The nanobody in this study covered a patch made of a β-strand near the start of its target, a helix near the end, and the short tail that follows the helix. The target was a bacterial Pleckstrin homology domain-containing protein from Ruthenibacterium lactatiformans.

Target sequence: MPYTEITGVEWRDVFDKGSRTWGTGTGKISSGTFTNDEFGAYRLYLHNRVRCAVVVRHGADETTVFNGETEEKTKEVYEELASRAKT

Starting nanobody, a 126-residue VHH numbered sequentially along its chain: QVQLQESGGGLVMTGGSLRLSCAVSGRTSIPATVAWFRQAPGKEREFVSGMNWFRGNTYSADSVKDRFTISRDKTKNTVYLQMNSLKPEDTAVYYCAASNSVYFERRYEESFYSYWGQGTQVTVSS

Structure prediction before any mutation:
């Protein structure tokens, strides 16, 4: 992610991850490839107890969604990515 | 939820200046993209000037880029529009708008912005 061109960054207060199609999950972490109505297939890494997330558009038409261990850590990454997005 | 409140509008003579302010408040972080739009009587609302809040880069409509400057004060969570060399054609209601997204291709589109203030009237007389 960090070295791929980022074309869009969005904050979500609450994110609906949909269903896992490939990957692993624990009680604390959901990761892998998921599908939902909004994006279809996309990459996900979420701390399950944190409701907010960052949506990143990158590459040729790829979407990755993730959050940090807390809402505050998630905000920090969001702000950094938003400042770096292609303009 | 983000709340936007404009101020600073009023009546000014042709050639004059005004500075509009937009106070940004809410429950989450400041939206990543902020902008000003305007709507003259009988016309559609149009983009004026905008910026990436975190990076600080700005962009403006060609019709105002030499006269209007968007800026921000991170300490006050406030966005400004400095309007110089005002013309009667600048008469409009000016709206502050914001988005939680950065998406360069859509930055001019009204539909890209999710949060809107109530507007402040600017009237430029001859």
């Amino acid at each position: 992610m960090p070295y791929t061109e980022i074309t869009g960054v969005e904050w979500r207060d609450v994110f609906d991850k949909g269903s896992r199609t490939w990957g692993t999950g624990t009680g604390k972490i959901s990761s892998g490839t998921f599908t939902n109505d909004e994006f279809g297939a996309y990459r996900l890494y979420l701390h399950n107890r944190v409701r907010c997330a960052v949506v990143v558009r990158h590459g040729a038409d790829e979407t990755t969604v993730f959050n940090g261990e807390t809402e505050e850590k998630t905000k920090e990454v969001y702000e950094e990515l938003a400042s770096r997005a292609k303009t | 939820q983000v709340q936007l409140q404009e101020s600073g509008g009023g009546l000014v003579m042709t050639g004059g200046s005004l500075r509009l302010s937009c106070a940004v408040s809410g429950r989450t972080s400041i939206p990543a993209t902020v902008a000003w739009f305007r709507q003259a009587p009988g016309k559609e609302r149009e983009f004026v000037s905008g910026m990436n809040w975190f990076r600080g880069n700005t962009y403006s409509a060609d019709s105002v880029k030499d006269r209007f400057t968007i800026s921000r004060d991170k300490t006050k969570n406030t966005v400004y529009l400095q309007m110089n060399s005002l013309k009667p054609e600048d008469t409009a209601v000016y709206y502050c708008a914001a988005s939680n997204s950065v998406y360069f291709e859509r930055r001019y589109e009204e539909s890209f912005y999710s949060y809107w203030g109530q507007g402040t009237q600017v009237t430029v007389s001859s």

In the starting model, the nanobody's CDR3 loop ran along the target's strand, making backbone hydrogen bonds with V9 and W11. Its CDR2 loop lay against the target's helix, from Y78 to S83, and reached A85 and T87 in the tail. Nothing here was measured: the structures were predicted, and each outcome came from comparing computed interfaces. Every mutant was built on the running best and judged against it.

## Mutant 1: R55N and F104Y

Pairing R55N in CDR2 with F104Y in CDR3 gave a better predicted binder. The arginine had stretched across the target's S83 and T87, hydrogen bonding to T87 and the backbone of A85. The shorter asparagine settled on S83 alone and bonded to its backbone, a natural job for a small amide at the end of a helix.

At position 104, tyrosine kept the phenylalanine's contact with the target's T87, added K86, and formed a backbone-to-backbone hydrogen bond with T7. The binder's Y103 also came to rest on the target's R57. Either mutation could have driven the gain, and both were carried forward.

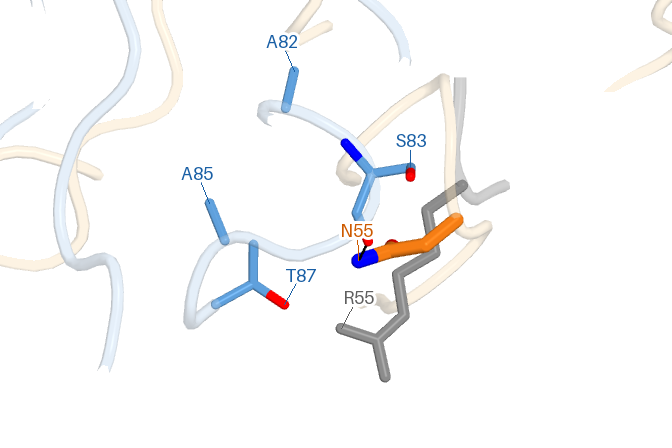
R55N beside the target's A82, S83, A85 and T87, with the old side chain in gray, the new one in orange and target residues in blue. Only one of the repeated predictions is pictured each time, with dashes for its possible hydrogen bonds; the text goes by what most predictions agree on, which may be fewer bonds.

## Mutant 2: N55T

With N55T, the design ranked worse. The asparagine had both touched and hydrogen bonded to the target's S83, but the threonine mutant could not be placed reliably, so its contacts are unknown. Threonine's hydroxyl may sit too close to the main chain to make the same bond. N55 stayed.

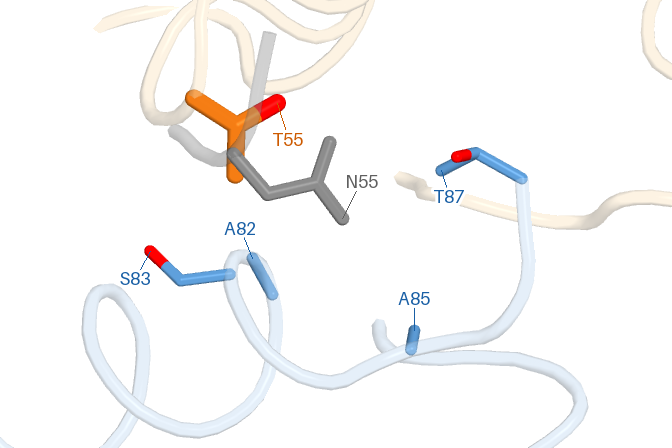
N55T with the target's A82, S83, A85 and T87.

## Mutant 3: S101T

The CDR3 mutation S101T was expected to reduce affinity. Serine had rested against the target's E10, between two binder residues that hydrogen bond to the target's strand. No dependable binding mode emerged with threonine. It adds only a methyl group, which suggests that there was little spare room here, and the mutation was dropped.

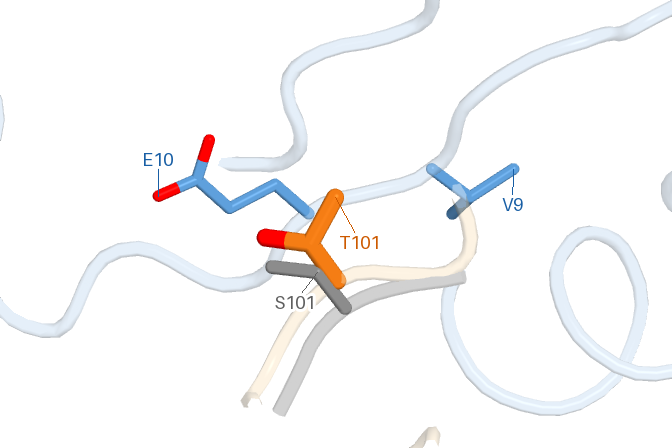
S101T next to the target's V9 and E10.

## Mutant 4: N55Y and S101E

Combining N55Y with S101E made the modelled interaction far weaker. The original residues had met the target's S83 and E10, respectively, and the prediction left the mutant's position uncertain. Tyrosine is much bulkier than the amide it replaced, while glutamate would bring a negative charge close to the target's acidic E10. Either could have been responsible, and neither was kept.

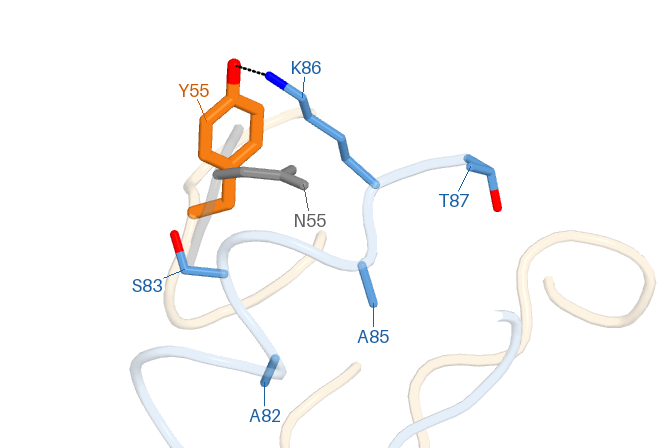
N55Y with the target's A82, S83, A85, K86 and T87.

## Mutant 5: Y103P

Y103P, in CDR3, produced a poorer predicted binder. The tyrosine had leaned on the target's R57, whereas the proline version had no trustworthy placement. Proline lacks a backbone NH and restricts the shape of the chain, so it may have disturbed the neighboring V102 and Y104, both of which paired with the target's strand. The running best was unchanged.

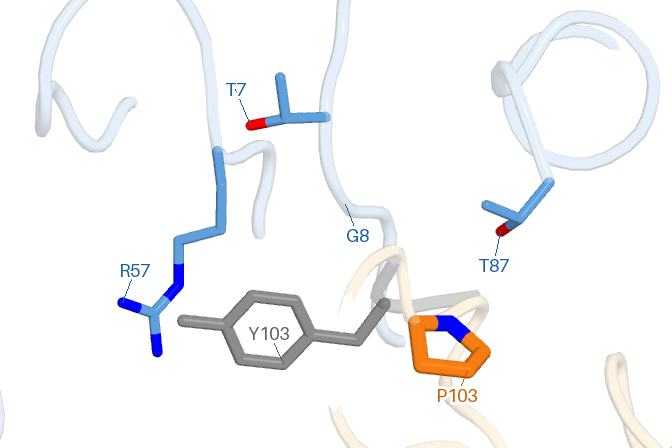
Y103P among the target's T7, G8, R57 and T87.

## Mutant 6: N52Q

Lengthening a CDR2 side chain by one carbon, N52Q, was predicted to be severely damaging. The asparagine had hydrogen bonded to the backbone of the target's A82. Glutamine carries the same amide, yet the model found no convincing way to dock the mutant. The site probably depended on the reach of the side chain as well as its chemistry, and N52 was retained.

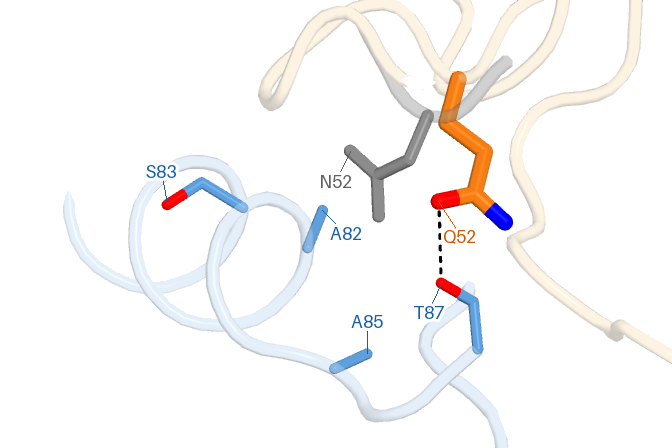
N52Q near the target's A82, S83, A85 and T87.

## Mutant 7: F54R

F54R ranked far worse than the running best. The CDR2 phenylalanine had covered Y78, E79, A82 and S83 on the target's helix. Arginine might look like a partner for E79, but the complex was too uncertain to show any such pairing. A flexible, charged chain was likely a poor substitute for a broad nonpolar ring, and the mutation was discarded.

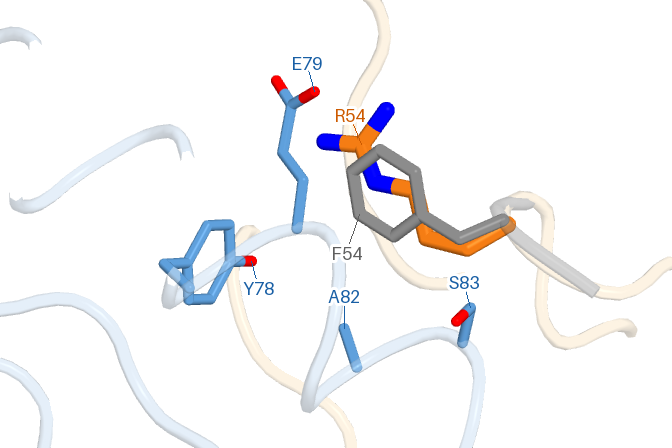
F54R against the target's Y78, E79, A82 and S83.

## Mutant 8: S99T

The modelled interaction got stronger with S99T. Neither serine nor threonine at this CDR3 position made a lasting contact with the target, although the binder's Y103 now also lay against the target's G8. The contacts don't really explain the gain. Threonine favors extended backbones and may have steadied the loop, and it became part of the running best.

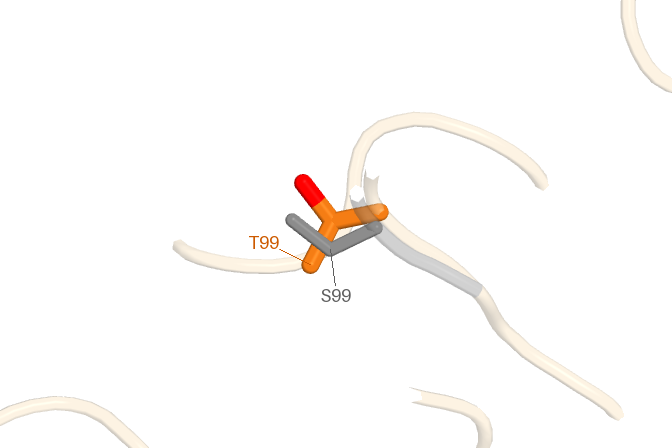
S99T, with no target residue near enough to be drawn.

## Mutant 9: N52I and F54N

Two CDR2 mutations, N52I and F54N, together yielded a far poorer predicted binder. Isoleucine has no polar group to replace the bond to the target's A82, and asparagine offers much less surface than the ring that had covered the helix. The mutant's placement was unresolved, and the loss cannot be divided between the two. Both were left behind.

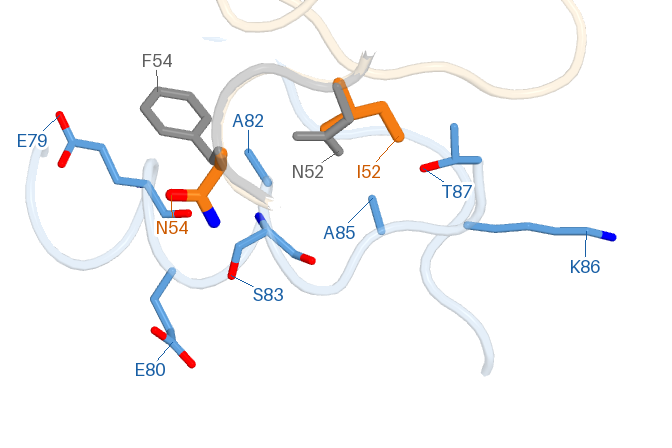
N52I and F54N laid onto the earlier design's pose, with the target's E79, E80, A82, S83 and A85 to T87.

## Mutant 10: S29D and F54V

S29D in CDR1, made alongside F54V, was expected to lower affinity. The serine had only grazed the target's K75 and E79, and the aspartate formed a salt bridge with K75. Valine still reached the target's E79, A82 and S83, but lost the phenylalanine's contact with Y78.

Elsewhere, the binder's N52 took over from N57 against the target's T87, and its Y103 lost touch with the target's G8. Reduced coverage of the helix may have outweighed the new charge pair, though neither mutation was tested alone. The running best stood.

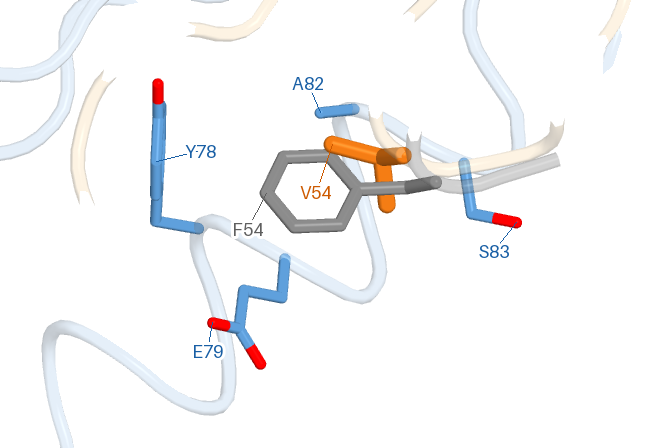
F54V facing the target's Y78, E79, A82 and S83.

## Mutant 11: S101A

Removing a hydroxyl with S101A was predicted to be advantageous. Alanine sat against the target's E10 just as serine had, so no new contact accounted for the result. Together with the threonine mutant, this suggested a tight spot that suited a small side chain and had no need for a polar one. A101 was carried forward.

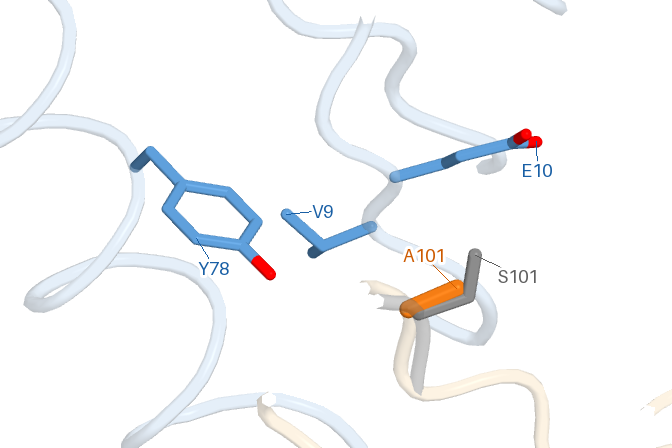
S101A with the target's V9, E10 and Y78.

## Mutant 12: N100G

N100G, in CDR3, was expected to reduce affinity sharply. Glycine preserved both of the asparagine's backbone hydrogen bonds, to the target's W11 and Y78. The binder's I30 even gained contacts with the target's K75 and Y78, including a backbone hydrogen bond to the latter, while its Y103 slipped off the target's G8.

These contacts give little reason for so large a loss. The asparagine side chain may have helped hold the loop in shape, and it stayed in the design.

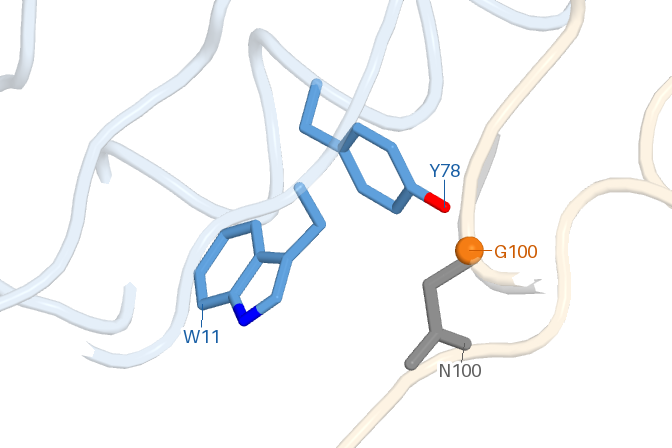
N100G beside the target's W11 and Y78.

## Mutant 13: P31L and Y103V

A mutant carrying P31L in CDR1 and Y103V in CDR3 ranked better. Position 31 had no persistent target contact before or after. The tyrosine had pressed against the target's G8 and R57, whereas valine merely brushed those two and T7, and the binder's V102 lost contact with the target's A82.

The gains appeared in CDR1, where R27 formed a salt bridge with the target's E71, S29 hydrogen bonded to its K75, and I30 nestled against its W11. Removing the proline may have let this loop move in, and valine suits a strand-like backbone, but their contributions cannot be separated. Both joined the running best.

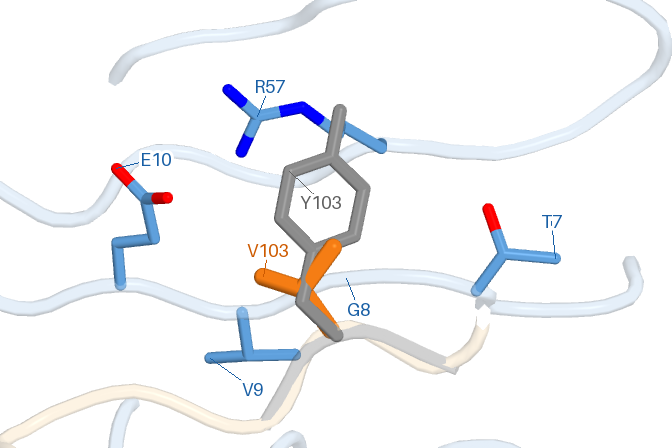
Y103V with the target's T7 to E10 and R57.

## Mutant 14: N52F and A101I

The modelled interaction became much weaker with N52F and A101I. In the running best, N52 bonded to the target's A82 and touched its T87, while A101 met its E10. The mutant gave no reliable bound arrangement. Both replacements added nonpolar bulk where earlier mutants had hinted at limited room, so either may have done the damage. Neither was adopted.

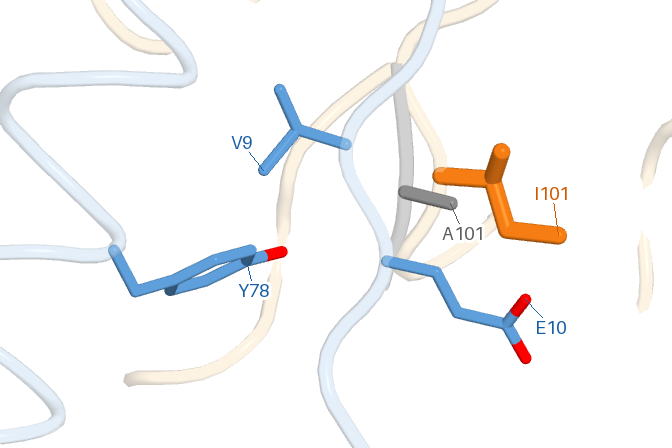
A101I near the target's V9, E10 and Y78.

## Mutant 15: N52M

N52M made for a poorer predicted binder. Methionine kept the contact with the target's T87 but lost the hydrogen bond to A82, and the binder's F54 no longer reached the target's S83. As with glutamine, a longer side chain did not stand in for asparagine, which supports the idea that a short polar group fitted best. The design kept N52.

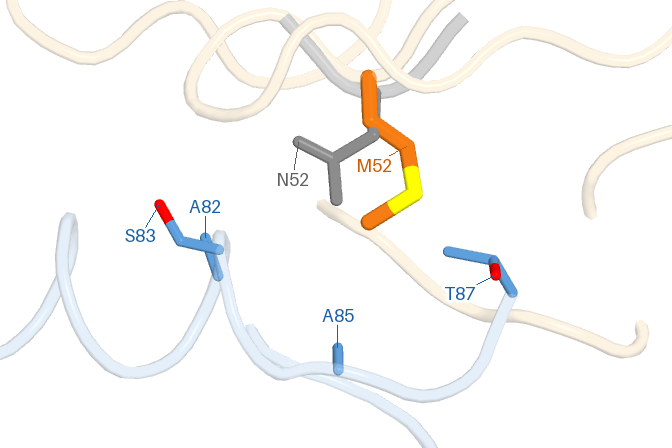
N52M alongside the target's A82, S83, A85 and T87.

## Mutant 16: N100L

With N100L, the design ranked worse. Leucine maintained the backbone hydrogen bonds to the target's W11 and Y78 and added packing against W11, so the contacts again failed to explain the loss. Since glycine had also fallen short, the asparagine's amide may have had a structural role that neither could fill. The mutation was not kept.

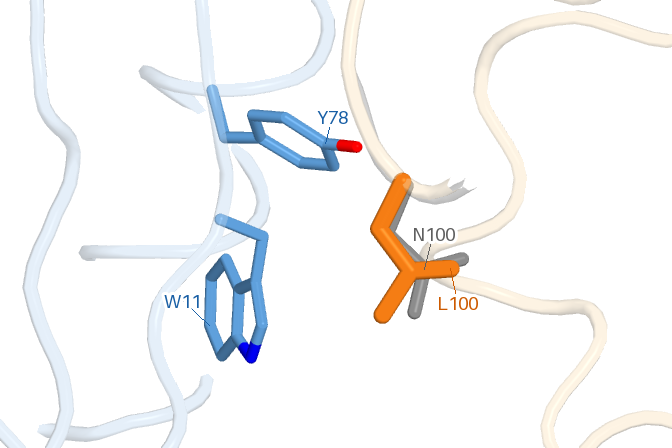
N100L next to the target's W11 and Y78.

## The overall best

Mutant 13 was the best design, and it ranked far better than the starting nanobody. It carried P31L, R55N, S99T, S101A, Y103V and F104Y, and its interface was predicted with confidence. All three CDR loops engaged the target, and the target's D13 also received a salt bridge from the binder's R27 and a hydrogen bond from its framework residue Q1.

Final sequence: QVQLQESGGGLVMTGGSLRLSCAVSGRTSILATVAWFRQAPGKEREFVSGMNWFNGNTYSADSVKDRFTISRDKTKNTVYLQMNSLKPEDTAVYYCAATNAVVYERRYEESFYSYWGQGTQVTVSS

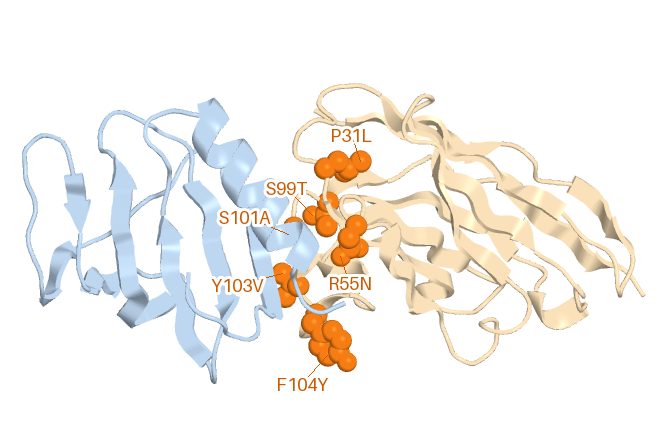
The whole final complex, with the target in pale blue, the binder in pale orange and side chains that differ from the start as orange spheres.

## What this target wants

Along the target's strand, the predictions favored a CDR3 that makes backbone hydrogen bonds from positions 100, 102 and 104 to the target's W11, V9 and T7. Asparagine was preferred at binder position 100, and a small alanine at 101, opposite the target's E10. Threonine helped at 99 without a steady target contact. Valine at 103 and tyrosine at 104 belonged to the best design, though each arrived with another mutation.

On the helix, the models favored a broad ring at binder position 54, flanked by asparagines at 52 and 55 that bond to the backbone of the target's A82 and S83. CDR1 extended the interface, with a positive charge at 27 for the target's D13 and E71, a hydroxyl at 29 for its K75, and a nonpolar side chain at 30 against its W11, K75 and Y78.

The predictions argued against longer side chains at binder position 52, giving up the ring at 54, threonine at 55, glycine or leucine at 100, added bulk at 101 and proline at 103. A new salt bridge or extra packing did not by itself guarantee a better predicted binder.